# Side-chain swaps in a nanobody against shikimate kinase

Target, a bacterial shikimate kinase: MPKQKLIIIAGSPCVGKTTVSQKLYTSYENSAYFDGDWAWCVNPFSVDDPRLRNGDKTMSFALSTYLNSGFDYVFFSSVVVVDKTIREAILKDITAKDYSVIGITLTCSEETLCERHKKRGDANECSFFWLHLKPHEGDYVINTDHKSVQKIVDEIKVIVDSL

Starting nanobody binder, numbered sequentially: QVQLVESGGGLVQPGGSLRLSCAASGFDFEYHTMNWVRQPPGKGLEWVSGISFYESSAVYADSVEGRFTIIRDNDKKMVYLQMTSLKTEDTAVYYCAKDSFRFAFLSDSGIKHEGQGTQVTVSS

Predicted complex (target, then binder):
């Protein structure tokens, strides 16, 4: 009776969460992936729109759906789950039972983040706020500086497979 | 209407200290991350420091860590930047900025400054 695993991939924008997560979930049989950052795809978008706070409920519902559907590995990526309070609120509202949580925070140097940010357009507006938040207690922290996507995936697989 | 009013800048010598203030109004201040950003002469904006509404979650750019302290007062709707051991490279216009903590990942333009800023000049 294998225990289901919820694997959280947290990190700053531009740290590579989506690319890593997409490669990671396809390397596991009977897996699902939810990119939590899609909860904010609304039009018009405004950071002041109070309805955007419902995105946490969308994330909890999606994760509950996959866990209750019997996927052995559920991968979940989001920027907002770097924050302890947001992560704990999302996890509290998951309706599934008897699963384990593996938290992973991807990080890099300020220099690396700015380089990745420049490729999008404006390097002079790099924000390091999410990068410098303390990783959630118990997370495995993986530095992505000078690593290929496959190497990062392999490091995560070692963690996931050992637990 | 969101309003952010910066003050406390001035001319100081290297090694000196200043305390910047930002008065905030027009939004639910206690539910937003507040930031200091700066614009050095002839350059774009640089993020300096941020403080979440949890107050214990202050974060700093590597270039200022250990020298600057960000403080917020939710009752007064104020954010401060205590600067010490100032260097010539700290010369800039300083702005406070409202950041939507929960949604900032949607673009780096999610950190907006609305005020005129306050000039800090560090010169011998």
């Amino acid at each position: 009776m294998p225990k289901q695993k919820l694997i959280i991939i947290a990190g700053s924008p531009c740290v590579g969460k989506t690319t890593v997560s997409q490669k990671l979930y396809t390397s596991y049989e009977n897996s699902a992936y939810f990119d939590g950052d899609w909860a904010w795809c609304v039009n018009p978008f405004s950071v002041d729109d109070p309805r955007l706070r419902n995105g946490d409920k969308t994330m909890s519902f999606a994760l509950s759906t996959y866990l209750n559907s019997g996927f052995d590995y559920v991968f979940f990526s989001s920027v907002v789950v770097v924050d302890k309070t947001i992560r704990e609120a999302i996890l509290k509202d998951i309706t599934a039972k008897d699963y384990s949580v593996i938290g992973i925070t991807l990080t890099c140097s300020e220099e690396t983040l700015c380089e990745r940010h420049k490729k999008r357009g404006d390097a002079n507006e790099c924000s390091f706020f999410w990068l410098h938040l303390k990783p959630h207690e118990g997370d495995y922290v993986i530095n992505t500086d000078h690593k290929s996507v496959q190497k990062i995936v392999d490091e995560i697989k070692v963690i996931v497979d050992s637990l | 209407q969101v309003q952010l009013v910066e003050s406390g800048g001035g001319l100081v010598q290297p090694g000196g200290s200043l305390r910047l203030s930002c008065a905030a109004s027009g939004f639910d201040f206690e539910y937003h991350t507040m930031n200091w950003v700066r614009q050095p002469p002839g350059k774009g904006l640089e993020w300096v420091s941020g403080i979440s509404f949890y107050e214990s979650s202050a974060v700093y750019a590597d270039s200022v860590e250990g020298r600057f302290t960000i403080i917020r007062d939710n009752d007064k709707k104020m954010v401060y930047l205590q600067m010490t051991s100032l260097k010539t490279e700290d010369t800039a216009v300083y702005y406070c900025a409202k950041d939507s903590f929960r949604f900032a990942f949607l673009s780096d333009s999610g950190i907006k400054h609305e005020g005129q800023g306050t000039q800090v000049t560090v010169s011998s």

All structures and outcomes were computed predictions, and none was confirmed by experiment.

Trial 1. The swap G50Y made predicted affinity fall sharply against the starting design, the first reference. Binder Gly50 had only grazed target Phe129, and the variant could not be placed reliably. There may have been no room for a ring where glycine had sat.

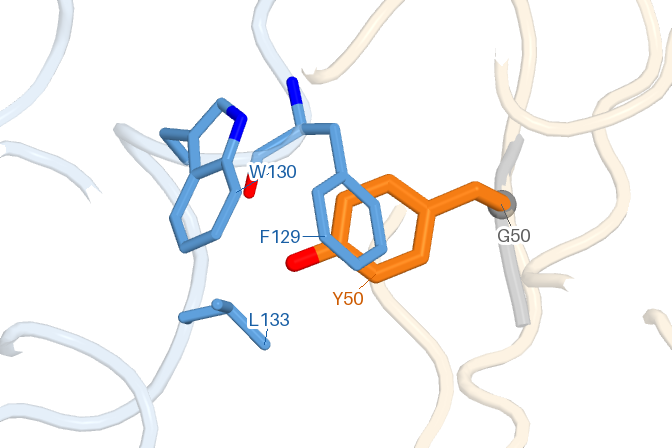
G50Y overlaid on the earlier pose near target Phe129, Trp130 and Leu133, with the old residue gray, the new one orange and target residues blue. Dashes in these pictures mark polar contacts in a single prediction; the text follows the consensus of the predictions, so the two can differ.

Trial 2. H32Y and S57L together weakened the modelled interaction and were dropped. Binder His32 had lightly touched target Asp48, while Ser57 lay at the edge of target Phe129 and Leu133. With no dependable pose, neither enlarged side chain could be singled out.

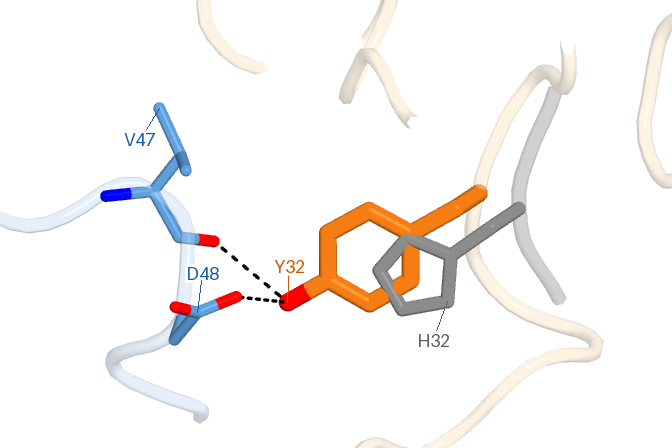
H32Y beside target Val47 and Asp48.

Trial 3. V59Y with F105K had a strongly negative predicted effect. Binder Val59 had rested against target Phe129, His132 and Leu133, and Phe105 against target Pro13, Val79 and Val80. The new pose was uncertain, but crowding the first patch or putting a charge into the nonpolar second one could explain the loss.

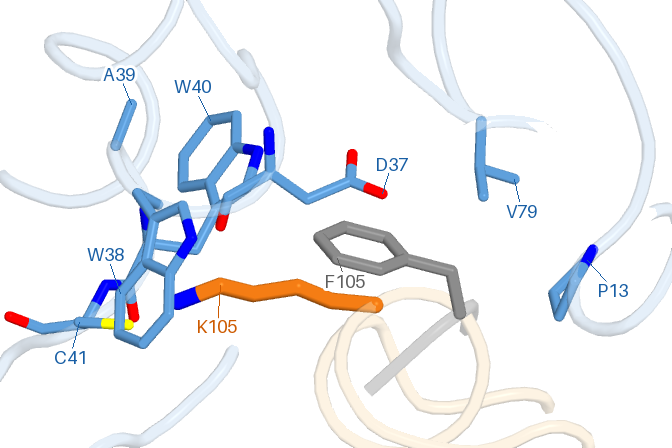
F105K among target residues including Pro13, Asp37, Trp40 and Val79.

Trial 4. With S100L, the modelled interaction became much weaker. Binder Ser100 had sat against target Val47, and no reliable pose emerged for leucine. Although leucine suits a valine neighbour chemically, it may have been too bulky here.

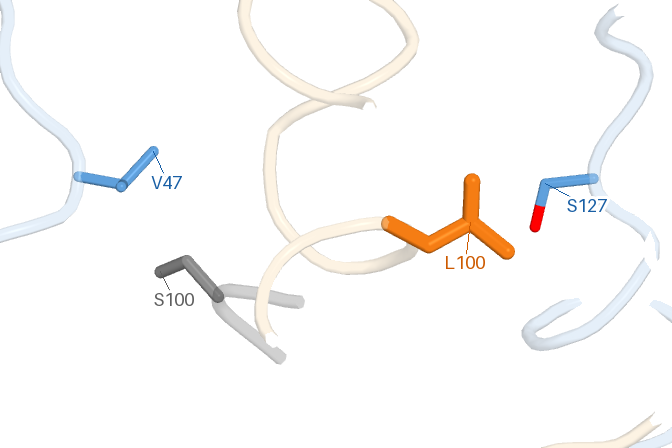
S100L overlaid on the earlier pose near target Val47 and Ser127.

Trial 5. V59T and I111S lowered predicted affinity. Threonine introduced a hydroxyl where binder Val59 had met the largely nonpolar patch around target Phe129, and serine shortened binder Ile111, which had brushed target Ser127. The variant's placement was unresolved, so the cause remained open.

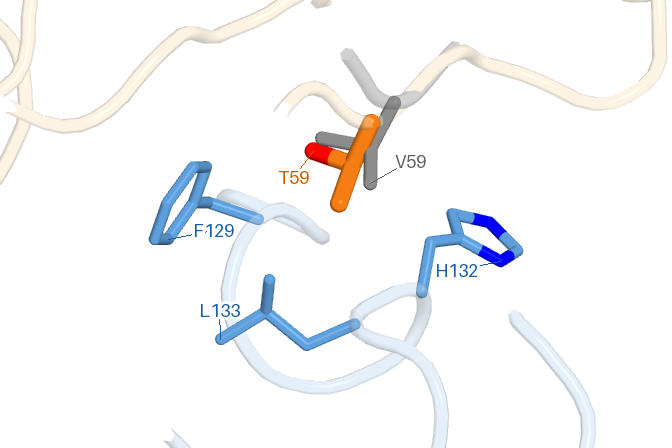
V59T beside target Phe129, His132 and Leu133.

Trial 6. For F103G with A104G, the predicted effect was negative. Binder Phe103 had lain against target Trp40, Val47 and Leu52, whereas Ala104 had no consistent partner. No trustworthy pose was obtained, but losing the ring probably cost packing, and adjacent glycines may have loosened the loop.

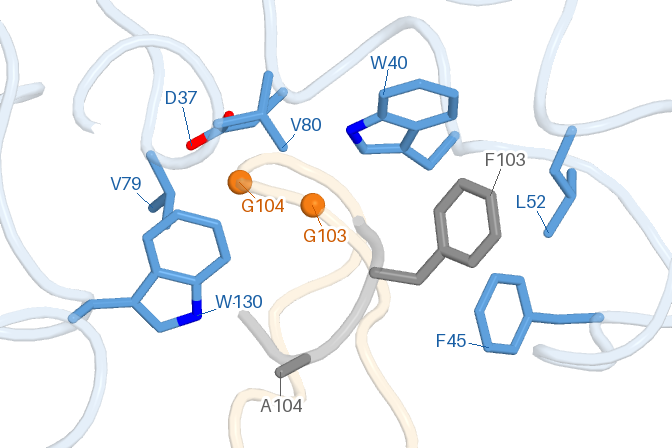
F103G and A104G overlaid on the earlier pose near target Trp40, Phe45 and Leu52.

Trial 7. After V59N and D108Y, predicted affinity fell steeply, leaving the starting design as the reference. Binder Asp108 had made no stable contact, while polar asparagine seemed a poor substitute for Val59 against target Phe129 and Leu133. The paired swaps and an uncertain pose left that reading tentative.

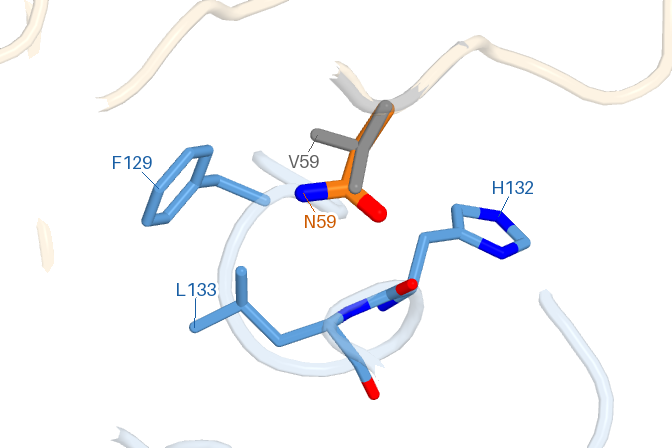
V59N overlaid on the earlier pose beside target Phe129, His132 and Leu133.

Trial 8. T33I and F103Y strengthened the modelled interaction, and the variant became the reference. Binder Ile33 kept threonine's contact with target Phe129 and also reached Trp130. Binder Tyr103 retained target Trp40, Val47 and Leu52 and added Phe45. The pose shifted, with binder Asp99 gaining a hydrogen bond to target Ser127, and binder Asp62 losing both a backbone hydrogen bond and a like-charge approach to target Glu110. Fuller packing on the target's aromatic residues plausibly helped, though neither swap was isolated.

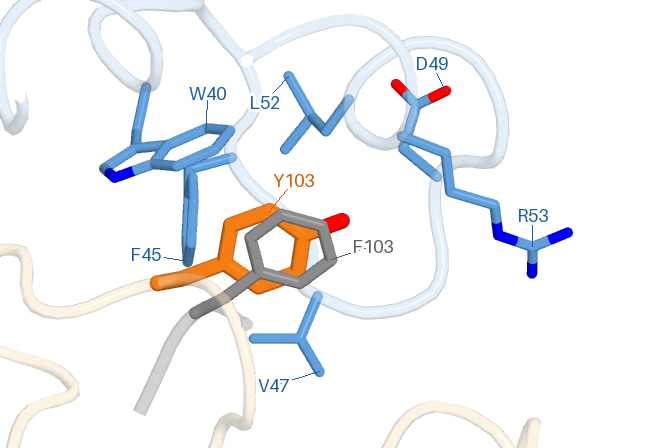
F103Y among target Trp40, Phe45, Val47 and Leu52.

Trial 9. H32Y alone raised predicted affinity greatly and was carried forward. Local contacts did not explain this, since binder His32 had packed against target Val47 and tyrosine only skimmed it. The benefit may have been indirect: binder Phe101 gained target Val47 and Arg53, and binder Tyr54 gained target Asp83, although binder Tyr103 lost target Phe45 and Val47. The contrast with trial 2 could reflect either the absence of S57L or the changed reference.

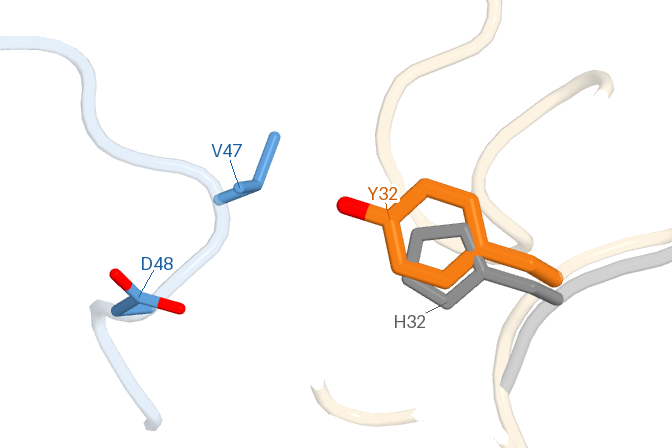
H32Y next to target Val47 and Asp48.

Trial 10. Combining S52L with G110R left the modelled interaction far weaker. Binder Leu52 kept serine's contact with target Phe129 and added Asp83. Binder Arg110 lay against target Asn124, where glycine had faintly touched His117, Asn124 and Glu125. The pose moved, and binder Tyr54 lost target Ile86, suggesting that the added bulk displaced a better fit despite some new contacts.

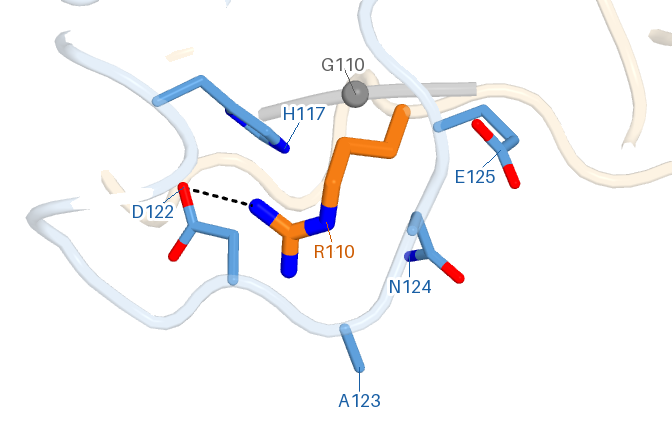
G110R near target His117, Asp122, Asn124 and Glu125.

Trial 11. V59I and R102K caused a large fall in predicted affinity. Binder Ile59 touched the same target residues as valine, and Lys102 preserved arginine's salt bridge to target Asp56 and contact with Ile86. The direct contacts therefore offered no explanation. Elsewhere, binder Trp47 lost target Phe128 amid other rearrangements, hinting that even conservative swaps could disturb the fit.

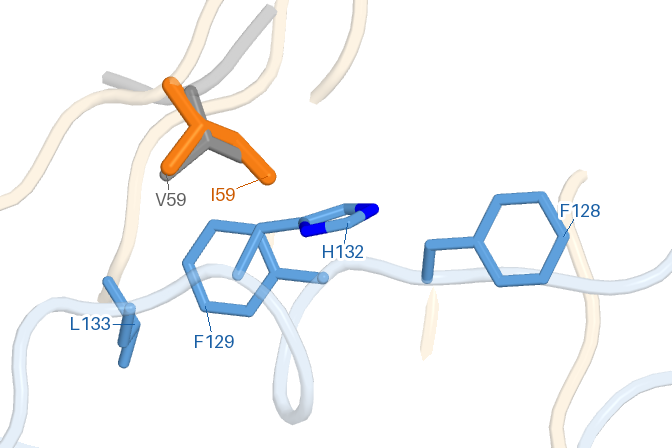
V59I beside target Phe128, Phe129, His132 and Leu133.

Trial 12. A104L left predicted affinity essentially unchanged and was not kept. Binder Ala104 had by now settled against target Trp40 and Phe45, whereas leucine met Val79. Binder Phe105 picked up target Phe45, and binder Tyr103 lost a backbone hydrogen bond to target Trp40. Gains and losses apparently cancelled.

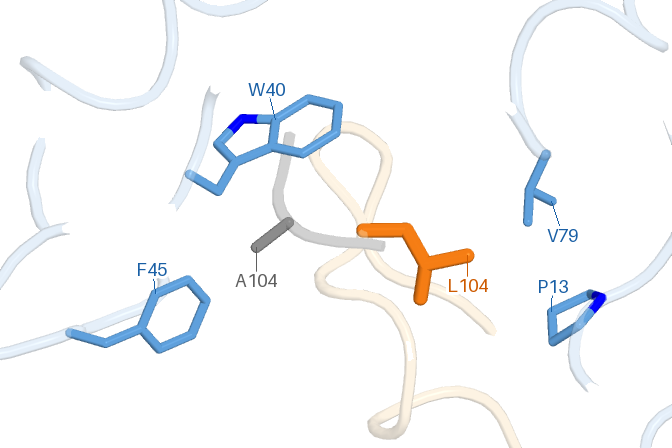
A104L among target Pro13, Trp40, Phe45 and Val79.

Trial 13. The predicted effect of Y103L was strongly negative. Binder Tyr103 had contacted target Trp40, Leu52 and Arg53, with a backbone hydrogen bond to Trp40. Leucine instead met Trp40, Phe45 and Val47 without that bond, and binder Ala104 lost its packing. The aromatic ring probably helped position the surrounding loop in a way that hydrophobicity alone could not.

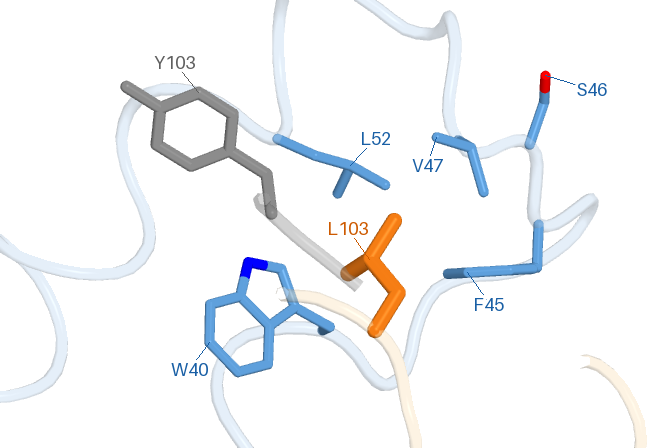
Y103L near target Trp40, Phe45, Val47 and Leu52, with the old binder overlaid on the new pose.

Trial 14. With A104G and L106S, predicted affinity rose, and both swaps entered the reference. Binder Leu106 had scarcely reached target Asp37. Serine hydrogen-bonded to it, formed backbone hydrogen bonds with target Asp37 and Arg120, and touched Pro13. Binder Gly104 traded alanine's packing for a backbone hydrogen bond to target Trp40, while binder Tyr103 lost its own. Binder Phe105 gained target Cys41 and Phe45. Smaller residues may have let the loop approach polar partners, but the credit could not be divided.

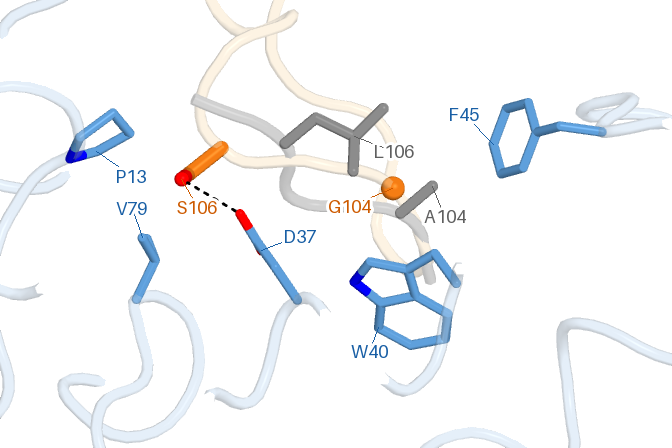
L106S and A104G near target Pro13, Asp37, Trp40 and Phe45.

Trial 15. D28E with R102Y made the modelled interaction much weaker, so the reference stood. Binder Asp28 had formed a salt bridge with target Arg53, and binder Arg102 another with target Asp56. Both disappeared, as Glu28 lay against target Asp48 and Tyr102 against target Val47. Losing these charge pairs was a likely cause, although binder Gly104 also lost its bond to target Trp40.

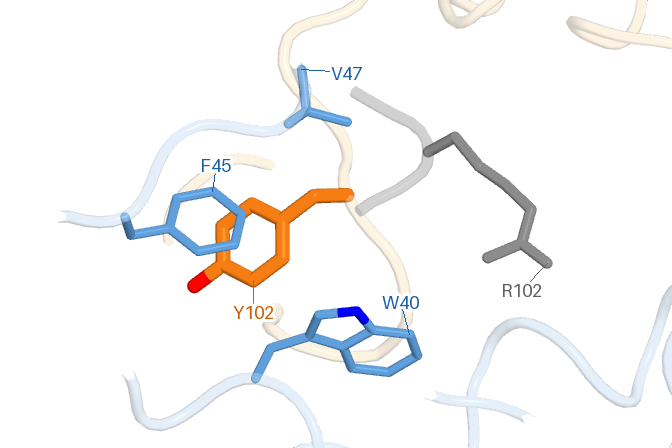
R102Y near target Trp40, Phe45 and Val47, with the old binder overlaid on the new pose.

The best design came from trial 14. It carried H32Y, T33I, F103Y, A104G and L106S, with a confidently modelled interface and predicted affinity far above that of the start.

Final sequence: QVQLVESGGGLVQPGGSLRLSCAASGFDFEYYIMNWVRQPPGKGLEWVSGISFYESSAVYADSVEGRFTIIRDNDKKMVYLQMTSLKTEDTAVYYCAKDSFRYGFSSDSGIKHEGQGTQVTVSS

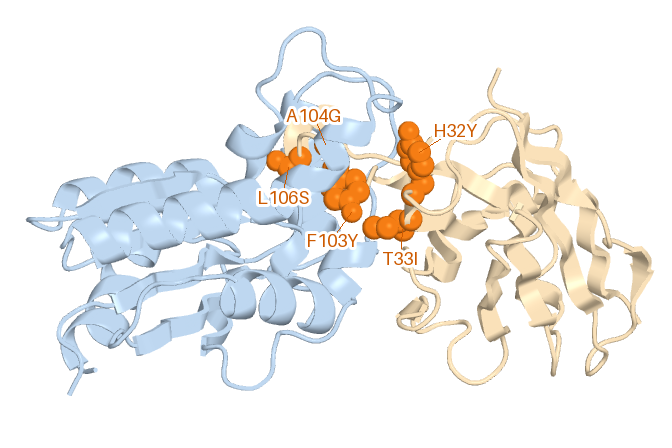
The whole final complex, with the target pale blue, the binder pale orange and side chains that differ from the start as orange spheres.

The predictions favored a binder covering two largely nonpolar target patches. Binder Ile33, Trp47 and Val59 covered the stretch from target Phe128 to Leu133, while the rings of binder Tyr103 and Phe105 met the region around target Trp40. Tyrosine was also preferred at binder position 32 in this background, despite little direct contact.

Around these patches, the favored design paired binder Asp28 with target Arg53 and binder Arg102 with target Asp56. Glycine at 104 and serine at 106, favored as a pair, supplied hydrogen bonds to target Trp40, Asp37 and Arg120.

The predictions argued most directly against bulk at binder positions 50 and 100 and against leucine at 103. They also disfavored replacing Val59 or Arg102, placing lysine at 105, and enlarging positions 52 and 110, although that evidence came only from paired swaps.